Target, a DUF4124 domain-containing protein from Pseudomonas: MRHWWLLLILLPLLATAEIYRWTDAKGTLHYGERPPAGAQKVDVRPQVIERDAATQAREERTERFFGARREEQAKTAVEAQQKQSSRNERCRALRSNLGTLNSGRKLYYRDDKGERVFYSDEQLSTARRKIDARLAADCA

Starting nanobody (both chains are numbered sequentially): EVQLVESGGGLVQTGDSLRLSCAASGSTSGINMQAWFRQAPGKQRELVARVILQVLKDYADFAKVRFTISRDTAKQTVYLQMSSLRPEDTAVYYCAVWKSGTIYWGQGTQVTVSS

Modelled complex:
Amino acid sequence: MRHWWLLLILLPLLATAEIYRWTDAKGTLHYGERPPAGAQKVDVRPQVIERDAATQAREERTERFFGARREEQAKTAVEAQQKQSSRNERCRALRSNLGTLNSGRKLYYRDDKGERVFYSDEQLSTARRKIDARLAADCA
Amino acid sequence: EVQLVESGGGLVQTGDSLRLSCAASGSTSGINMQAWFRQAPGKQRELVARVILQVLKDYADFAKVRFTISRDTAKQTVYLQMSSLRPEDTAVYYCAVWKSGTIYWGQGTQVTVSS
């Protein structure tokens, strides 16, 4: 499904259509697919080989140009989405950590011996200040 | 469940710099501490550096001047920048994270500093 939209650009330039020729009351020559009565059928045969090669070359250059632009735009959009998602995750984690700090519960980690090591009041106070500063700077 | 993969170790010369990386994957919400430890042959594993509650950095005395811990939240990656490396820094370096009271460890990456 990622490539089906590429098919919308290719019109059948090689198709032969029946075209009729007629002159209106003012003497102006017209060509069209819905002829008035008596119109002469015009057999339009494009010079397919010569015009097809030049047309194909133009179409290939156009496809390369727009393909490169689309790829750059898609890359930029992915990068922007990743930045926004990363910011949202940082802000959610900062708010969660602040909620934990404000819960009144004693906070600890277990060291590599399995012993509880509690955070000091100074560490917790410093963490609150730094979290508040980051929330104000990055998550307002 | 959290999986940790360390990288960036290798053989370097005295005075060189090296950056270790620890990529975390899996269920990473609720991690409140990340750390680097090291273990030299015949020695006990020791703390090198840690980040507490995403905002506090704490270093062992030997690391305070020469090593820097940092995070890239977008990549779920923790780094240890080591500079002015010495032969006594030779060890296996481990990444660790604390989530919900559980410690998760990486497999370790070897750092060897030749004179």

All structures and binding effects here were predicted by computation, not measured in a lab.

## Variant 1

In predicted binding, Asn32Gly + Ile52Lys + Leu53Gly + Val55Glu was a step backward from the parent, the starting nanobody. No reliable pose emerged. In the parent's CDR2, Ile52 lay against target Tyr119, Leu53 against Asn97 and Leu101, and Val55 against Ala127, Lys130 and Ile131. Swapping these hydrophobic side chains for two charges and a glycine plausibly undid that packing.

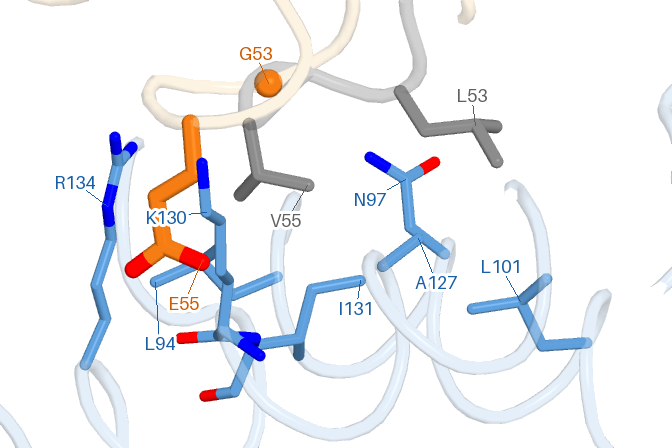
Val55Glu and Leu53Gly on the parent's pose near target Asn97, Leu101 and Ile131, with old side chains gray, new ones orange and target residues blue. Throughout, dashed lines are the polar contacts of just the one model drawn; the text counts only contacts that most of the models share.

## Variant 2

Modeling suggested that Ile52Leu + Leu53Tyr + Leu56Met + Ile103Val loosened binding, and the pose was uncertain. Besides positions 52 and 53, this altered Leu56, which had rested on the target helix at Gln123, Thr126 and Ala127. The substitutions were largely hydrophobic, so shape may have mattered too.

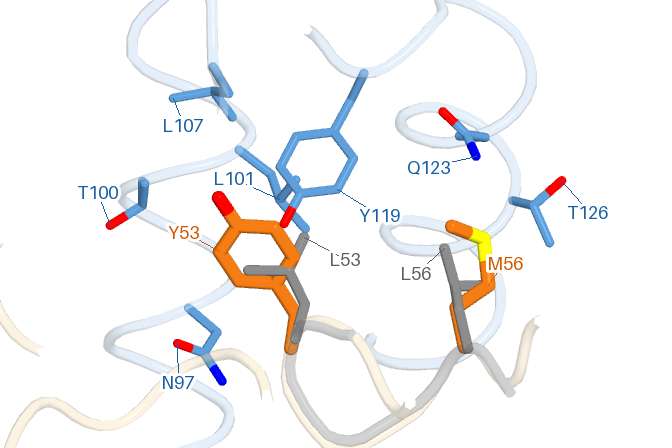
Leu53Tyr and Leu56Met near target Asn97, Leu101, Tyr119 and Gln123.

## Variant 3

For Arg50His + Leu53Arg + Gly101Phe, the predicted call was worse, with no dependable pose. Binder Arg50 had hydrogen-bonded to target Tyr109, while CDR3 Gly101 only grazed target Arg110. Placing a charge beside target Leu101 could have been costly, but the three effects could not be separated.

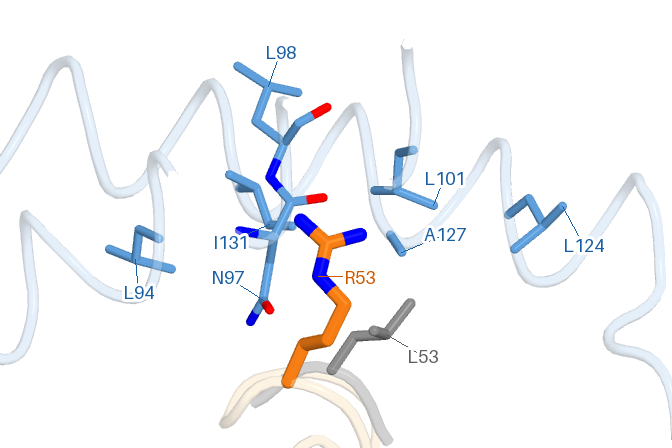
Leu53Arg on the parent's pose near target Asn97, Leu101 and Leu124.

## Variant 4

Given Leu53Gln + Leu56Trp + Trp98Tyr + Gly101Ala, the model expected diminished binding, and it could not settle on a pose. CDR3 Trp98 had packed on target Tyr109 and hydrogen-bonded to the backbone of target Arg110. The CDR2 and CDR3 contact patches were thus disturbed together.

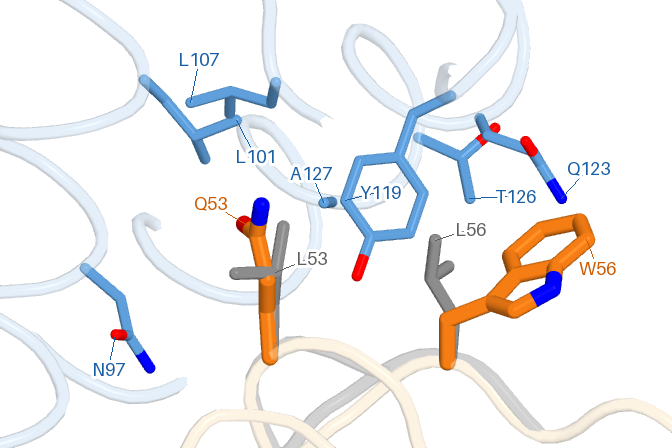
Leu56Trp and Leu53Gln on the parent's pose near target Asn97, Leu101 and Gln123.

## Variant 5

Ile103Met was a predicted improvement and became the parent. In CDR3, Ile103 had only brushed target Arg110 and Asp111, whereas Met103 packed on target Tyr109. The longer, flexible side chain probably reached the ring more easily than branched isoleucine could. Framework Arg45 also gained contact with target Asp112, and binder Trp98 traded its hydrogen bond to Arg110 for packing against it.

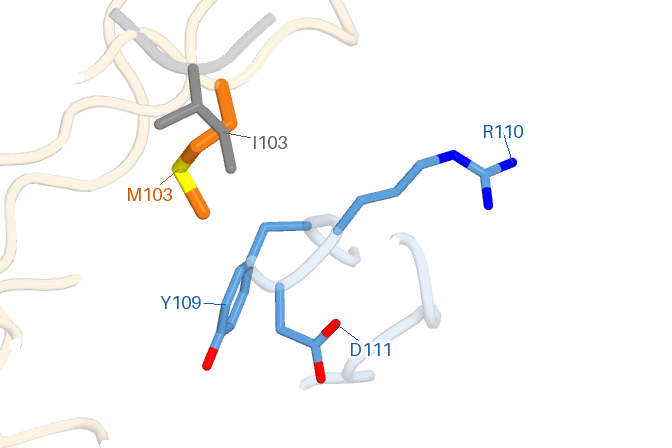
Ile103Met beside target Tyr109, Arg110 and Asp111.

## Variant 6

The modeled complex suggested that Ser29Phe weakened binding. CDR1 Ser29 had made no lasting contact, and Phe29 lay against the target helix at Arg92 and Ser96. However, binder Arg45 lost its contact with target Asp112, which may have outweighed the new packing.

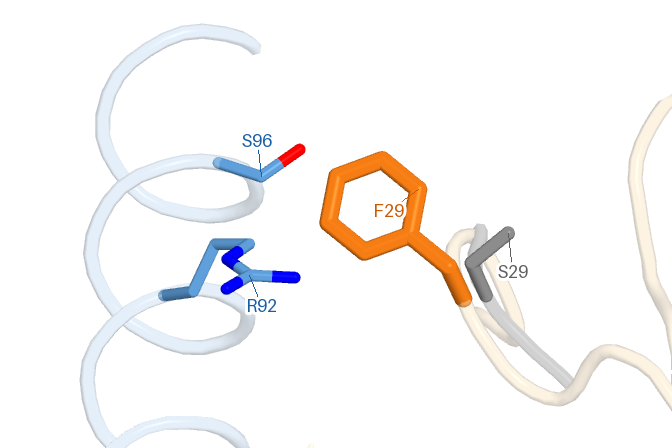
Ser29Phe beside target Arg92 and Ser96.

## Variant 7

Ile52Val + Leu53Tyr + Leu56Phe + Asp58Glu drew a prediction of far worse binding, without a trustworthy pose. Two aromatic rings replaced the leucines facing target Leu101 and Gln123, possibly crowding CDR2. As in variant 2, Tyr53 came with changes at 52 and 56, so it could not be blamed alone.

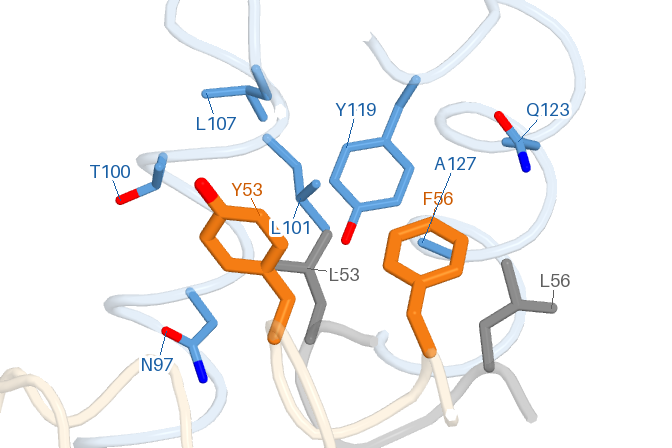
Leu53Tyr and Leu56Phe near target Leu101, Leu107, Tyr119 and Gln123.

## Variant 8

With Asn32Ser + Ile52Arg + Leu53Val + Leu56Pro, expected binding fell sharply and the pose was unresolved. Arginine put a charge where binder Ile52 had met target Tyr119, and valine shortened the reach toward target Leu101. Proline may also have strained the CDR2 backbone.

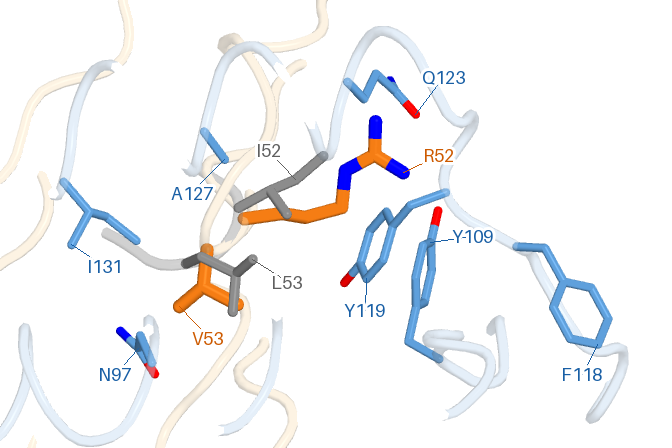
Leu53Val and Ile52Arg on the parent's pose near target Asn97, Tyr119 and Ile131.

## Variant 9

Ile52Thr + Val55Ile + Trp98Tyr was a step backward in predicted binding. Binder Thr52 still touched target Tyr119, but Ile55 lacked the contact Val55 had in this parent with target Arg134. Binder Trp98 had spanned the target strand from Tyr108 to Arg110 and hydrogen-bonded to the Tyr108 backbone, while Tyr98 only packed on Tyr108. Binder Arg45 also left target Asp112, so several losses may have added up.

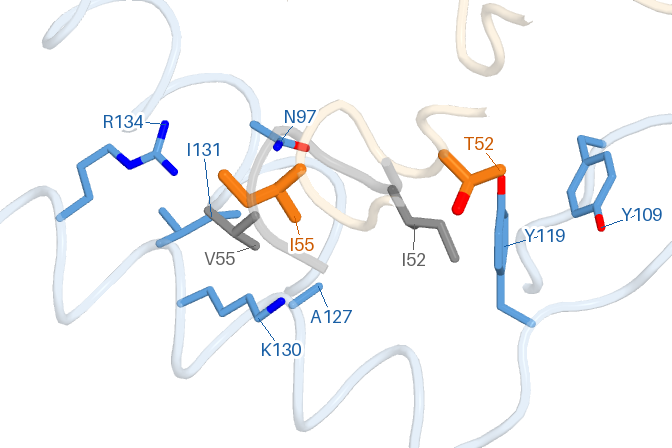
Val55Ile and Ile52Thr near target Tyr119, Ala127, Ile131 and Arg134.

## Variant 10

Modeling indicated that Asp58Asn loosened binding. CDR2 Asp58 had grazed target Gln123, whereas Asn58 packed on target Tyr109 in a different binding pose. Because the whole nanobody had moved, the local contacts did not explain the loss.

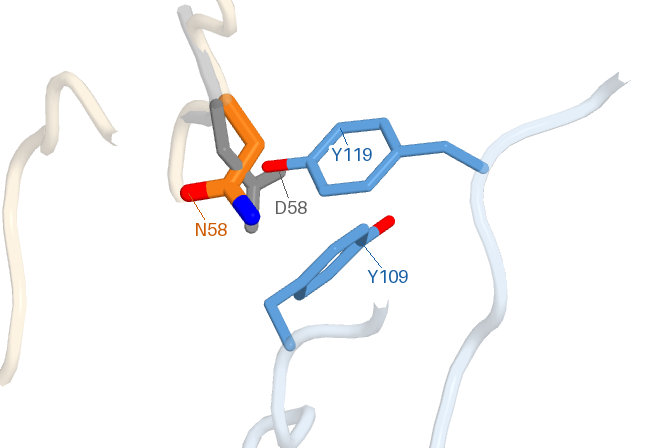
Asp58Asn near target Tyr109 and Tyr119, with the parent laid onto the variant's pose.

## Variant 11

The computed call on Trp98Leu was worse. Binder Leu98 kept contact with target Tyr109 but lost Tyr108 and Arg110, along with the hydrogen bond. Leucine lacks the indole's broad face and NH donor, which probably mattered in this parent.

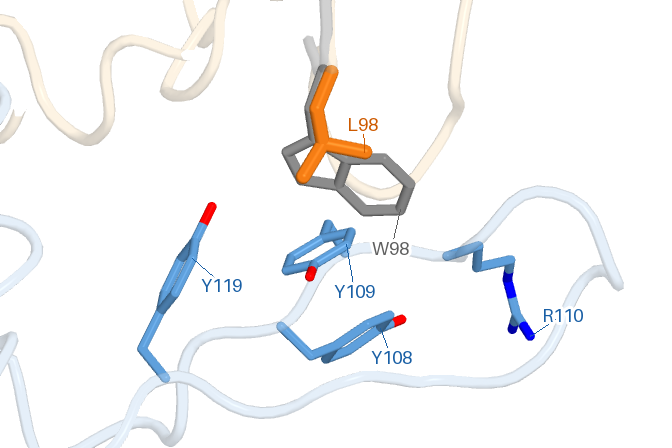
Trp98Leu beside target Tyr108, Tyr109 and Arg110.

## Variant 12

Given Asn32Tyr + Leu53Lys + Asp58Gly, the model expected greatly diminished binding and offered no convincing pose. Binder Asn32 and Asp58 had only skimmed the target. That made the charged lysine facing target Leu101 a natural suspect, though it was never tested alone.

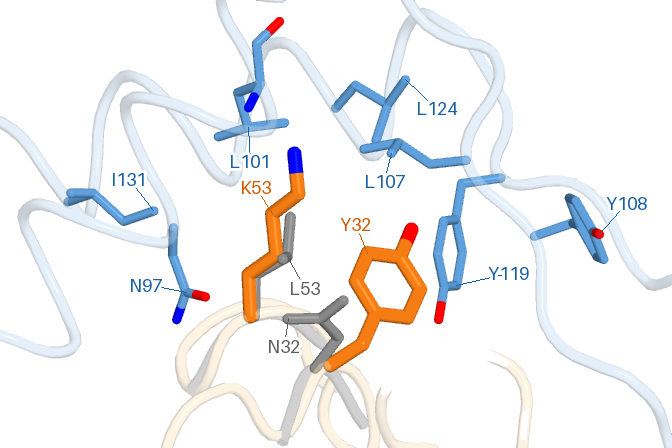
Leu53Lys and Asn32Tyr on the parent's pose near target Asn97, Leu101 and Tyr119.

## Variant 13

In predicted binding, Ser29Phe + Asn32Thr + Leu53Phe improved on the parent and replaced it. Binder Phe53 kept leucine's packing on target Asn97 and Leu101 and added Leu107, Tyr119, Leu124 and Ala127, although its backbone hydrogen bond to Asn97 was absent. Binder Phe29 again met target Arg92 and Ser96, and Thr32 only grazed Asn97. Binder Gln54 gained target Leu94, while Leu56 lost Thr126.

The nonpolar ring seemed to fill a largely hydrophobic pocket between the target's helices. Since Ser29Phe alone had fared worse, Phe53 was the likeliest contributor, but no variant isolated it.

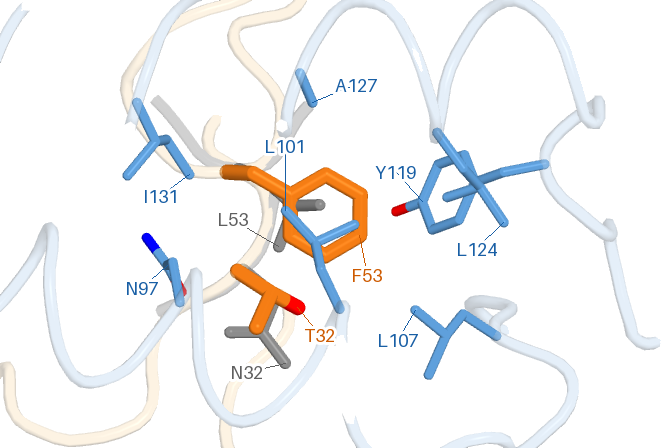
Leu53Phe and Asn32Thr near target Asn97, Leu101, Leu107, Tyr119 and Leu124.

## Variant 14

The modeled complex suggested that Arg50Ser + Gln54Gly + Lys57Ala + Asp58Asn tightened binding, and all four were carried forward. Binder Ser50 gave up arginine's contact with target Tyr109, and Gly54 shed glutamine's contacts with target Ala93 and Leu94 and its hydrogen bond to Arg134. Position 57 made no lasting contact either way.

In return, binder Asn58 hydrogen-bonded to target Gln123, the Phe53 backbone bonded to Asn97, and Leu56 gained Thr126 and Lys130. Smaller side chains may have let CDR2 settle closer. Asp58Asn alone had scored worse in an earlier parent, so its effect seemed to depend on context.

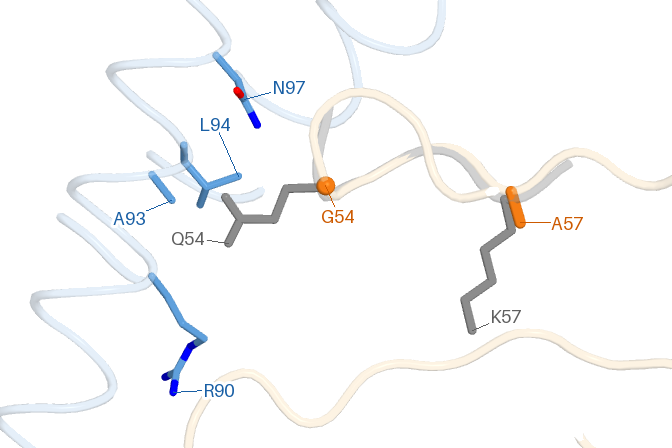
Gln54Gly and Lys57Ala, shown with target Arg90, Ala93, Leu94 and Asn97.

## Variant 15

For Phe29Ser + Phe53Leu + Trp98Gln, the predicted call was far worse. Binder Ser29 lost target Arg92 and Ser96, and Leu53 held only Asn97 and Leu101. Binder Gln98 kept the hydrogen bond to target Tyr108 but packed only on Tyr109. Removing three aromatic rings probably cost much more than binder Met103 recovered by reaching target Arg110.

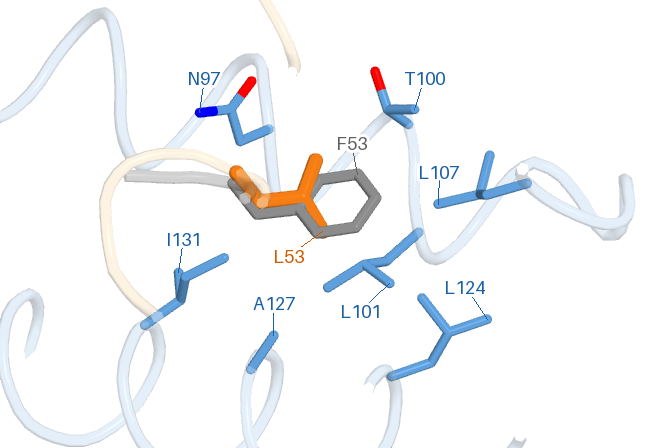
Phe53Leu near target Asn97, Leu101, Leu107 and Leu124.

## Variant 16

Given Trp98Ser, the model expected essentially unaltered binding, and the parent was kept. Binder Ser98 only brushed target Tyr108 and Tyr109, and Met103 lost Tyr109, while Ile52 gained target Gln123. These contacts did not explain the tolerance, given the earlier cost of Trp98Leu. Perhaps the remodeled CDR2 now carried more of the load.

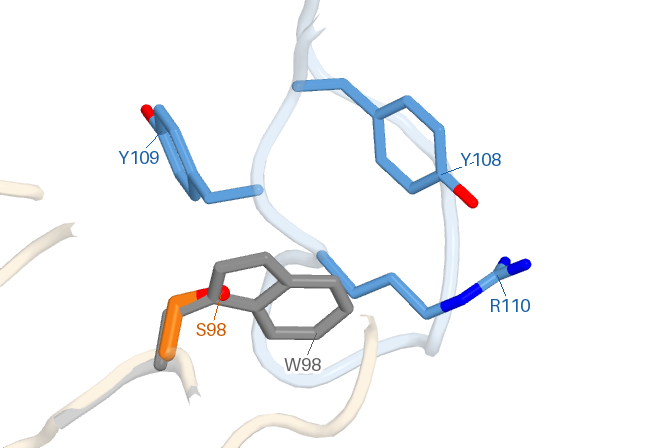
Trp98Ser beside target Tyr108, Tyr109 and Arg110.

## Variant 17

Gln34His was neither a clear gain nor a clear loss in predicted binding, so the parent stayed. Neither side chain at this CDR1 position made lasting contact with the target, which fit the outcome.

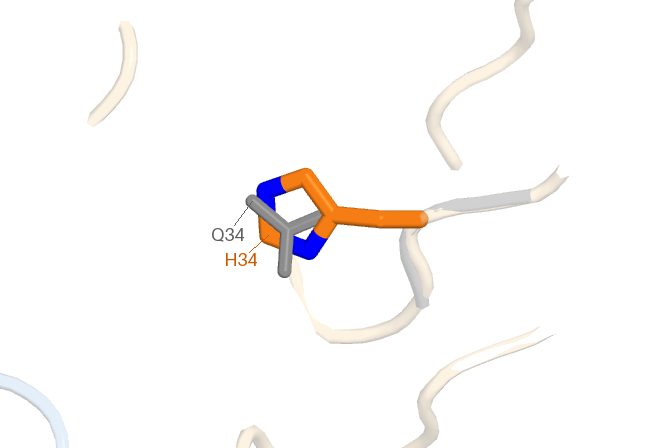
Gln34His, with no target residue close enough to be drawn.

## What the predictions favored

The best design was variant 14: EVQLVESGGGLVQTGDSLRLSCAASGSTFGITMQAWFRQAPGKQRELVASVIFGVLANYADFAKVRFTISRDTAKQTVYLQMSSLRPEDTAVYYCAVWKSGTMYWGQGTQVTVSS

It carried Ser29Phe + Asn32Thr + Arg50Ser + Leu53Phe + Gln54Gly + Lys57Ala + Asp58Asn + Ile103Met. Its interface was modeled confidently, and its predicted binding was far better than at the start.

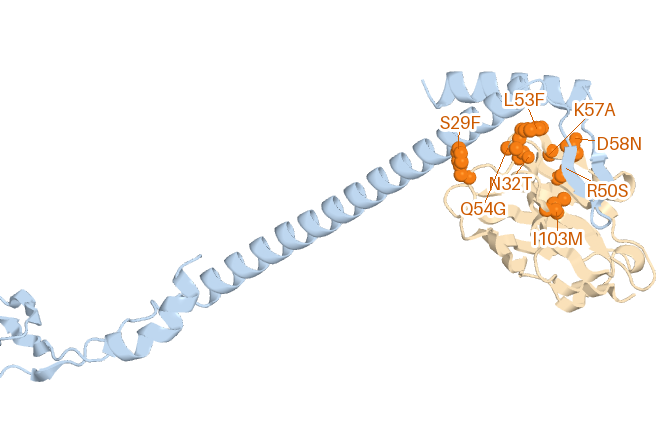
The final complex, with the target pale blue, the binder pale orange and side chains that differ from the start as orange spheres.

The predictions favored a hydrophobic CDR2 centered on Phe53, in the target pocket lined by Leu101, Leu107, Tyr119, Leu124 and Ala127. Around it, medium-sized aliphatic side chains suited the site: binder Ile52 on target Tyr119, and Val55 and Leu56 along the target helix from Gln123 to Arg134. Small residues at binder positions 50, 54 and 57 were favored as a group with Asn58, whose amide bonded to target Gln123.

A second patch centered on target Tyr109, covered by binder Met33, Trp98 and Met103. Methionine at 103 was the only substitution predicted to help by itself, while Trp98 proved replaceable by serine once CDR2 had changed. At the edges, framework Arg45 and Trp105 met target Asp112, and framework Gln44 hydrogen-bonded to target Lys113. Binder Phe29 added contact with target Arg92 and Ser96, but was favored only in combination.

The predictions argued against charges at binder positions 52, 53 and 55, against small or polar residues (including tyrosine) at 53, and against aromatics or proline at 56. Those substitutions were all tested in groups, so the warning applied most firmly to replacing several of CDR2's hydrophobic contacts at once.